Editing a nanobody against a Methanoregula protein adenylyltransferase

The target is a protein adenylyltransferase from Methanoregula, possibly a single domain of it: MVRLKSLKGELAARYDVREIGIFGSVARGENDPGSDIDLLVEFGSRADLLTYIGLWQYLEDSFGMKIDLVSKGGLRSEMRDAVMQDVVYV

The starting nanobody, numbered sequentially along its chain, is: QVQLVESGGGSVQAGGSLRLSCAASGSVSGILGQGWFRQAPGKEREGVAALDFDTGSTYYANSVKGRFTVSLDNAKNTVYLQMNSLKPEDTALYYCAAIVREGRDDYRPSLPLYWGQGTQVTVSA

Computed backbone of the complex, before any changes:
């Protein structure tokens, strides 16, 4: 949470991030051994596939661990409610 | 699981051409998109080109537009990067990346990102 919050300005400037949050077991306080960190991102209109992959690598480098990065626009409607219930925005 | 193997790197003089290949194996039917990234010594990894498998849309960094072309051979599960009019500043380790859908639709949304090990491109003046 704190590290992600400290990056927020750069994420907006470099990667066109409008919103970013944590969901899944880390957001619920149910850490699993070997679990990736699940992040939900909403991009602005300038983002493309290079932006998405680039941000993913940037976050893995910044956190030093595996990240599951999910774009909000890429969520299927049947999964959206479950993710939005868990997510904690920064 | 998906494995990505890059090939086609090498040394050329400025103005030359190279074609990189990124062959995918494993659970390849789930691939949603593939891209090429590069990292020069002392620099951060940067995006070069990408292909969206659903739409066929291509994306390029401004520094390579008009010189590089990304394409897909579905029969071989291979994405190519054709690099023309190469410049010394194109010297870098080139990586292939893929975003893959794994699991069932009712599974938590997870789109694993896979990387190849990289292939070196060196462009001499």
């Amino acid at each position: 949470m704190v590290r992600l919050k400290s990056l927020k300005g750069e994420l907006a400037a470099r990667y066109d991030v409008r919103e970013i949050g944590i969901f899944g077991s880390v957001a619920r306080g149910e850490n699993d051994p070997g679990s990736d960190i699940d992040l939900l991102v909403e991009f602005g209109s300038r983002a493309d596939l290079l932006t998405y992959i680039g941000l993913w690598q940037y976050l893995e480098d910044s956190f030093g661990m595996k990240i599951d990065l999910v774009s909000k626009g890429g969520l299927r409607s049947e999964m959206r409610d479950a993710v939005m219930q868990d997510v904690v925005y920064v | 699981q998906v494995q990505l193997v890059e090939s086609g790197g090498g040394s050329v003089q400025a103005g030359g051409s190279l074609r990189l290949s990124c062959a995918a194996s494993g659970s390849v039917s789930g691939i949603l998109g593939q891209g090429w990234f590069r990292q020069a010594p002392g620099k951060e990894r940067e995006g070069v080109a990408a292909l969206d498998f659903d739409t066929g849309s291509t994306y390029y960094a401004n520094s390579v537009k008009g010189r590089f072309t990304v394409s897909l051979d579905n029969a071989k599960n291979t994405v190519y990067l054709q690099m023309n009019s190469l410049k010394p500043e194109d010297t870098a380790l080139y990586y292939c990346a893929a975003i893959v859908r794994e699991g069932r639709d009712d599974y938590r949304p997870s789109l694993p990102l896979y990387w190849g090990q990289g292939t070196q491109v060196t462009v001499s003046a």

All structures and binding outcomes here are computed by a prediction model rather than measured.

Y59F: predicted binding holds steady against the starting design, our first baseline. The binder's Tyr59, in CDR2, rests against the target's Asp48, Leu49 and Leu50, and phenylalanine keeps all three contacts. The hydroxyl seems dispensable here. The baseline stays as it is.

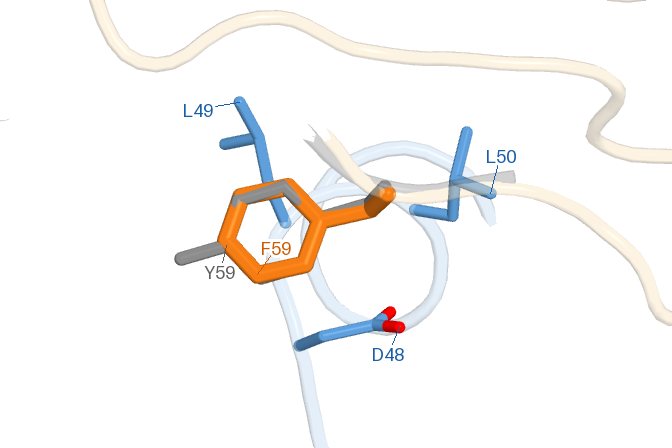
Y59F beside the target's Asp48, Leu49 and Leu50, with the old side chain gray, the new one orange and target residues blue. Throughout, dashed lines are the polar contacts of just the one model drawn; only those that persist from model to model count as bonds in the text.

The thing to know about F53L is that it leaves the predicted interaction with the target about the same. Neither phenylalanine nor leucine at this CDR2 position makes lasting contact with the target, so there is little to gain or lose. The edit is not kept.

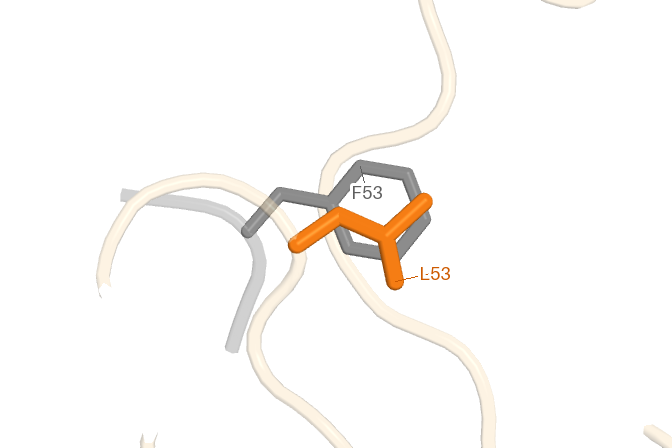
F53L, with no target residue near enough to draw.

With L51W/R108L in place, the binder's hold on the target is expected to stay much as it is. Position 51 in CDR2 only grazes the target's Leu49, before and after. In CDR3, Leu108 gives up arginine's salt bridge to the target's Asp38, keeps the contact with Phe23 and adds Met79. Extra hydrophobic contact may offset the lost charge pair. Neither edit is adopted.

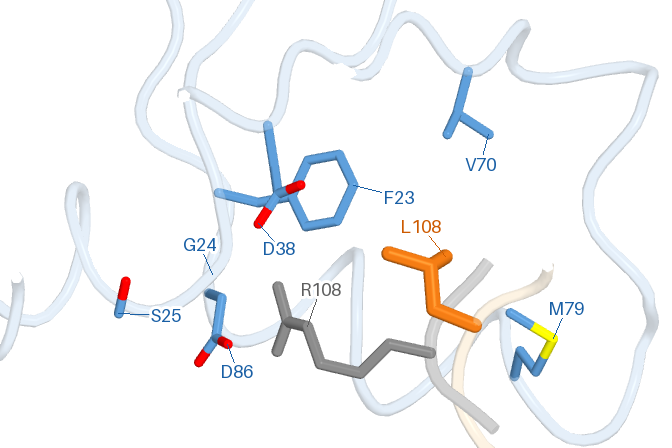
R108L among target residues including Phe23, Asp38 and Met79.

In our computational screen, A97M/D106M is predicted to leave binding about unchanged. Both edits lie in CDR3. Met97 settles against the target's Ile53, which alanine hardly reached. Asp106 brushed the target's Met79, and Met106 merely brushes Arg76 and Glu78 as well. The added contact brings no evident gain, and the baseline stands.

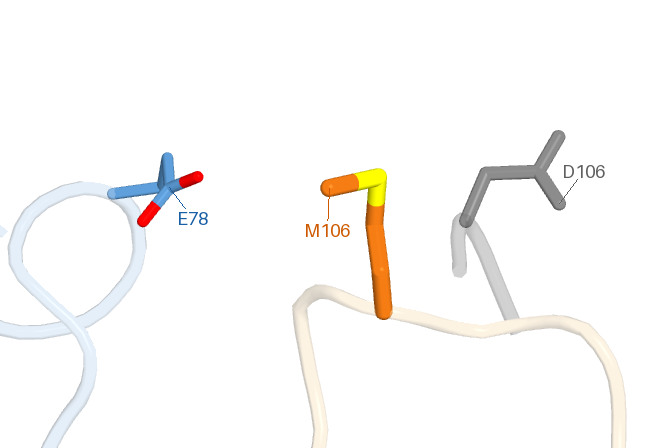
D106M near the target's Glu78, with the old binder laid onto the new pose.

Per the model, S110G/L111K probably boosts affinity for the target. In CDR3, Gly110 skims the target's Asp68 and Val70, where serine skimmed only Asp68. Lys111 lies against the target's Trp56, as leucine did. Glycine may free the loop's backbone, and lysine brings positive charge near an acidic patch, but the contacts change too little to explain the gain or credit either edit. This design becomes the baseline.

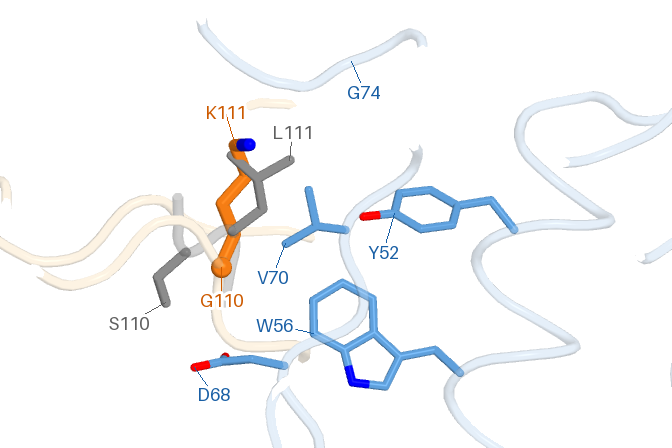
S110G/L111K near target residues including Trp56, Asp68 and Val70.

L113F: predicted binding deteriorates relative to the new baseline. The binder's Leu113, in CDR3, sits against Trp56 on a target helix. With phenylalanine, the model cannot place the binder confidently, so there are no new contacts to read. A rigid ring may fit poorly where the smaller leucine sits. Leucine stays.

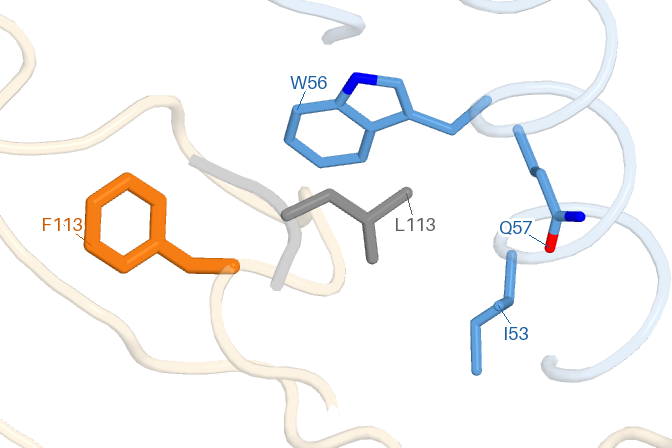
L113F beside the target's Ile53, Trp56 and Gln57.

What matters about A50K is that it greatly weakens the predicted interaction. The binder's Ala50, in CDR2, nestles against the target's Leu49 and Leu50, while the lysine version yields no reliable docked structure. A long, charged side chain is probably a poor match for this close, oily spot. The edit is dropped.

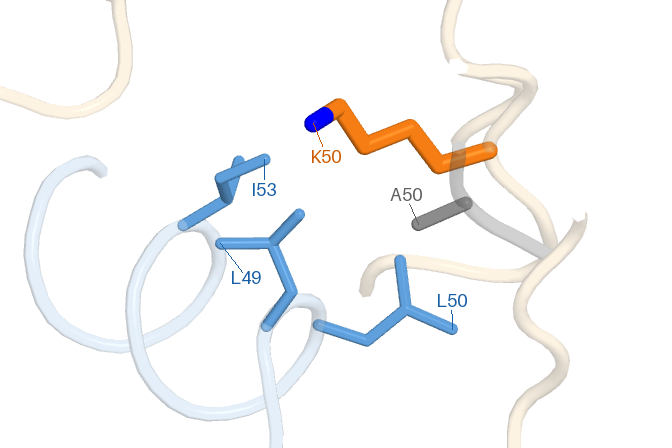
A50K beside the target's Leu49, Leu50 and Ile53.

Given R101Y/P109W, the binder's modelled grip stays about level. In CDR3, Arg101 sat near the target's Arg76, a like charge, and tyrosine removes that pairing without making a stable contact of its own. Pro109 lay against the target's Phe23, Leu75, Met79 and Val83, whereas tryptophan only grazes Met79. Relieved repulsion and lost packing may cancel. Neither edit is carried forward.

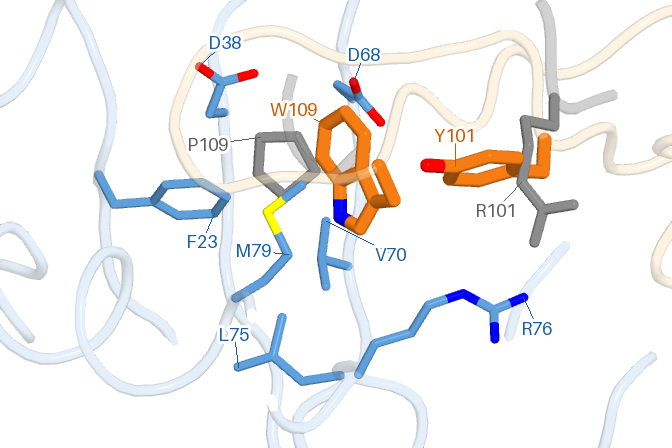
R101Y/P109W with target residues including Phe23, Leu75, Arg76 and Met79.

Our screen predicts that P112R strengthens binding by a large margin. The binder's Pro112, in CDR3, made only glancing contact with the target's Trp56. Arginine forms a salt bridge with the target's Asp36 and lies along Lys66. Nearby, the binder's Lys111 gains a hydrogen bond to the target's Tyr52, though Pro109 loses the target's Phe23. The new charge pair is a likely source of the gain, and removing proline may also let the loop settle differently. This is the new baseline.

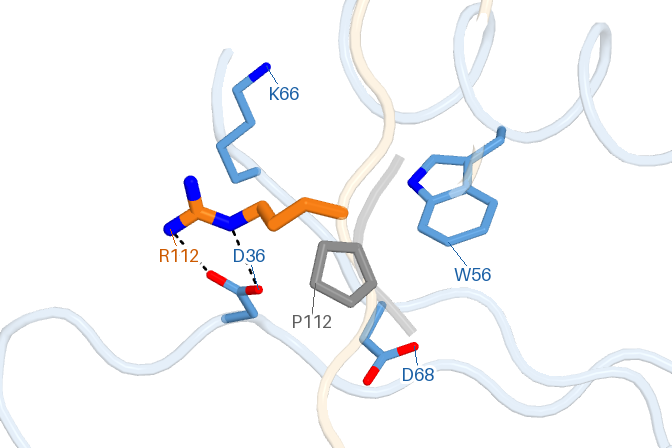
P112R with the target's Asp36, Trp56, Lys66 and Asp68.

According to the model, G33A/Y107S probably raises affinity. In CDR1, Ala33 reaches the target's Leu49, which glycine did not. In CDR3, Ser107 gives up tyrosine's faint contact with the target's Met79. Meanwhile the binder's unedited Arg104 gains salt bridges to the target's Asp38 and Asp68. Either the added packing or a rearranged CDR3 could be responsible, so both edits share the credit and enter the baseline.

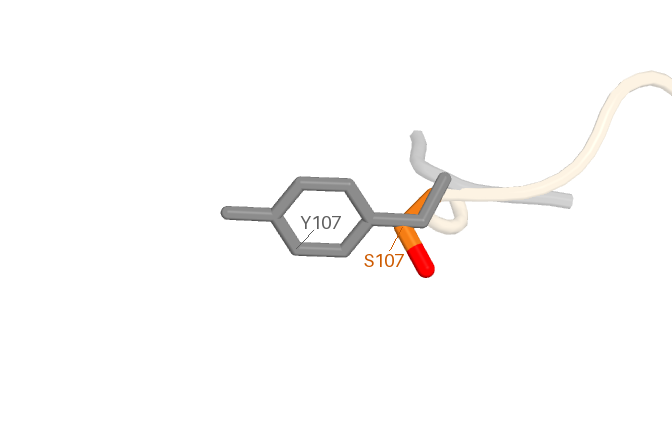
Y107S, with no target residue close enough to draw.

R108Y: computed binding stays level with the baseline. The binder's Arg108 now touches the target's Phe23 and Met79 and pairs with Asp38 and Asp68. Tyrosine instead lies against Phe23 and Gly24 and hydrogen bonds to Arg28 and Asp86, while the binder's Arg112 loses the target's Lys66. One set of contacts seems to substitute for the other, and arginine is retained.

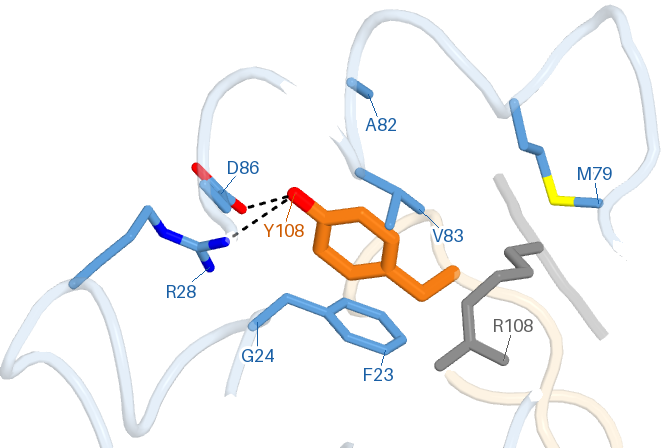
R108Y among target residues including Phe23, Gly24, Arg28 and Asp86.

The thing to know about A50Y/Y59N is that it sharply weakens the modelled interaction. The binder's Tyr50 still touches the target's Leu49 and Leu50. Asn59 keeps the target's Asp48 and adds a hydrogen bond to it, but loses Leu49, as does the binder's Ala33. Crowding at position 50 would fit the lysine result, though losing the ring at 59 could also matter. Both edits are discarded.

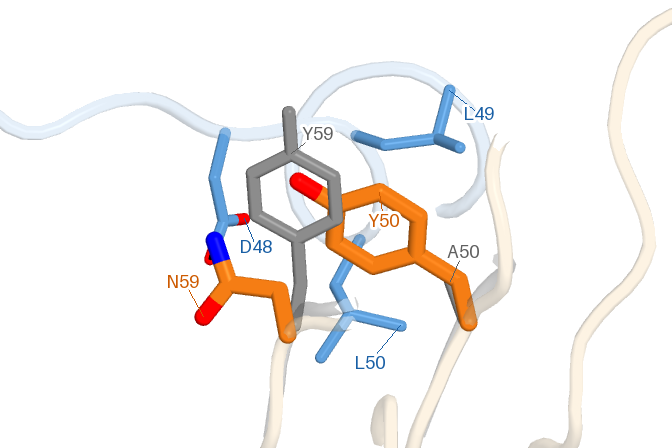
A50Y/Y59N against the target's Asp48, Leu49 and Leu50.

Provided S107T/R108L is present, the binder's hold is predicted to remain similar. Threonine at 107, like serine, makes no consistent contact. Leu108 keeps only the target's Met79, shedding Phe23 and both salt bridges, and the binder's Arg112 again loses the target's Lys66. Arg108's charge pairs look expendable, perhaps because the binder's Arg104 can serve the same aspartates. The baseline is unchanged.

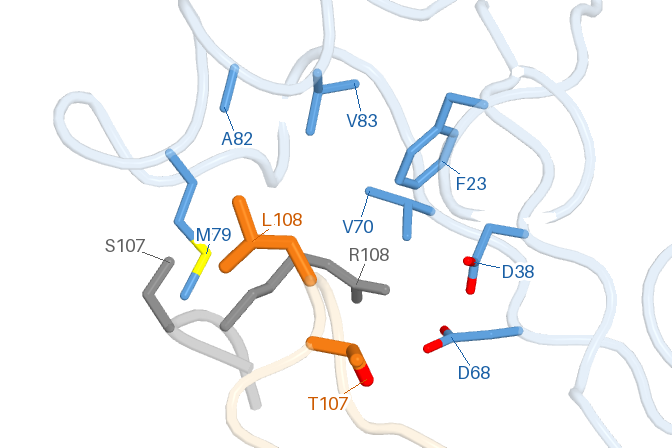
S107T/R108L near target residues including Phe23, Asp38, Asp68 and Met79.

In the computational screen, L51Y/R104W is predicted to weaken binding. The binder's Tyr51 grazes the target's Leu49, just as leucine did. Trp104 loses arginine's salt bridges to the target's Asp38 and Asp68 and finds no firm replacement.

The rest of CDR3 shifts too. Pro109 gains the target's Phe23 and Val70, and Gly110 gains a backbone hydrogen bond to Asp68. However, Arg108 loses the target's Asp68 and Met79, and Lys111 loses its bond to Tyr52. The lost charge pairs are a plausible cause, although R104W is not tested alone. The pair is set aside.

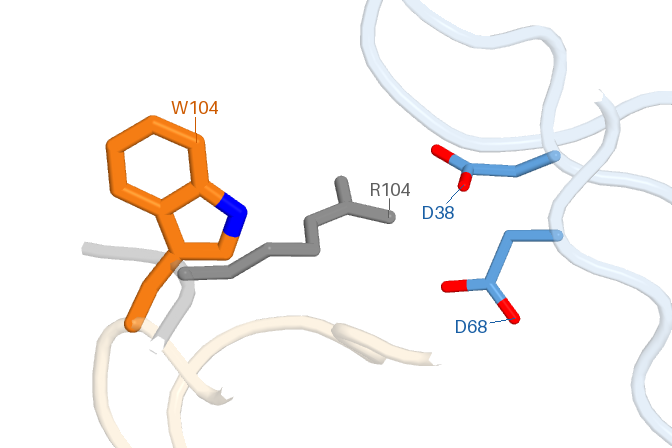
R104W beside the target's Asp38 and Asp68.

Per the model, G110Y/K111Y probably lowers affinity. The binder's Tyr110 only skims the target's Asp36 and Asp68. Tyr111 keeps lysine's contact with the target's Trp56 and its backbone hydrogen bond to Asp68, and adds Val70, but loses the hydrogen bond to Tyr52. The binder's Arg104 also loses both salt bridges, suggesting that the added bulk disturbs how the loop meets the aspartates. Glycine and lysine remain.

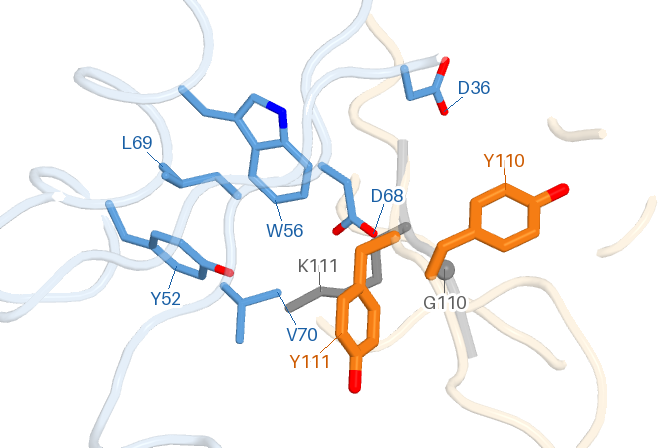
G110Y/K111Y among target residues including Tyr52, Trp56, Asp68 and Val70.

A33Y: predicted binding holds steady. The binder's Tyr33 keeps the target's Leu49 and adds Tyr52. The binder's Lys111 trades its hydrogen bond to that tyrosine for a salt bridge with Asp68, while the binder's Leu113 and Trp115 lose the target's Ile53. The ring appears to redistribute contacts without a net benefit, so alanine stays.

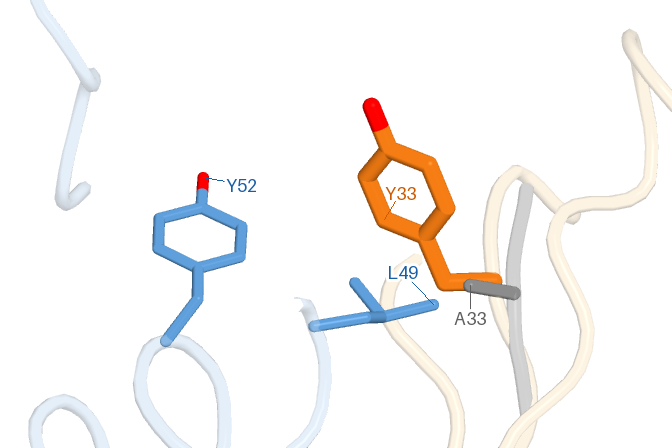
A33Y beside the target's Leu49 and Tyr52.

The point about A33S is that it leaves the computed interaction essentially alone. Serine touches the target's Leu49 as alanine does, though the binder's Arg108 loses the target's Met79. Position 33 seems tolerant of both size and polarity. The baseline is kept.

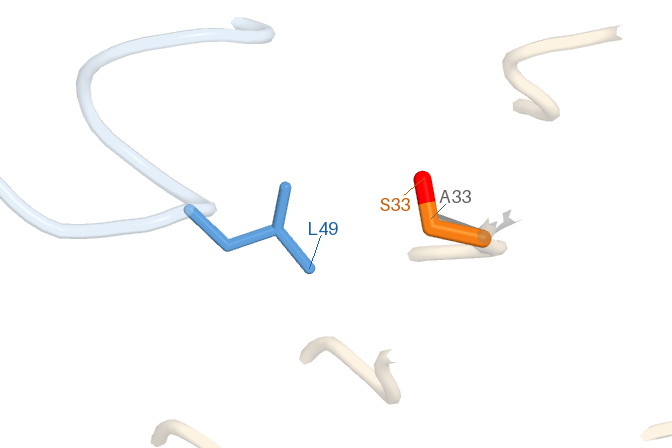
A33S beside the target's Leu49.

With Y59F, now made on the current baseline, the binder's grip is expected to hold. Both rings lie against the target's Asp48 and Leu49, which again suggests that the hydroxyl adds little. The edit is not carried forward.

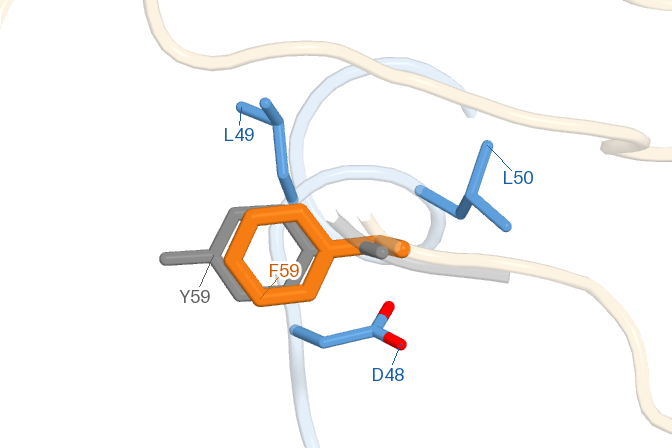
Y59F on the current baseline, with the target's Asp48, Leu49 and Leu50.

The best design overall carries G33A/Y107S/S110G/L111K/P112R. It is predicted to bind far better than the start, with a confidently modelled interface.

Its sequence is: QVQLVESGGGSVQAGGSLRLSCAASGSVSGILAQGWFRQAPGKEREGVAALDFDTGSTYYANSVKGRFTVSLDNAKNTVYLQMNSLKPEDTALYYCAAIVREGRDDSRPGKRLYWGQGTQVTVSA

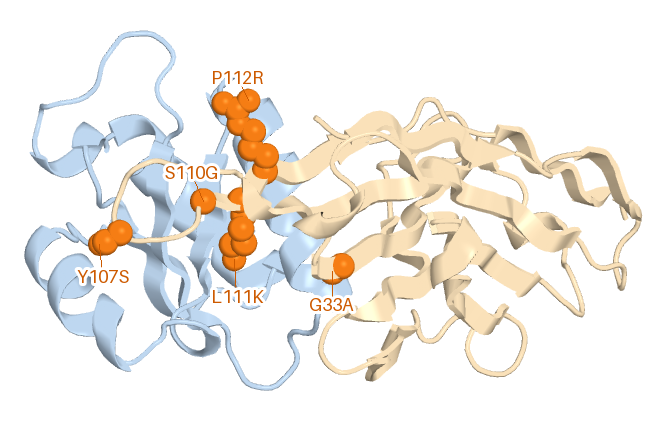
The final complex, with the target pale blue, the binder pale orange and the side chains that differ from the start as orange spheres.

The predictions favor a binder that covers the target's helical hydrophobic face, from Leu49 to Gln57, and offers positive charge to Asp36, Asp38 and Asp68. On the hydrophobic side, they favor a small alanine at binder position 50 and leucine at 113, and accept either aromatic ring tried at 59. Alanine, serine and tyrosine all serve at 33. The binder's Phe37, Ile99 and Trp115 also cover this face, and its Glu44 pairs with the target's Arg14, but these positions are untested.

On the acidic side, the clearest predicted gain comes from the binder's Arg112, which reaches the target's Asp36. Arg104, Gly110 and Lys111 also look worth keeping, on evidence from paired edits, while position 108 accepts arginine, tyrosine or leucine. The predictions argue against long or bulky side chains at 50, phenylalanine at 113, and aromatic swaps in CDR3 that cost Arg104 its salt bridges.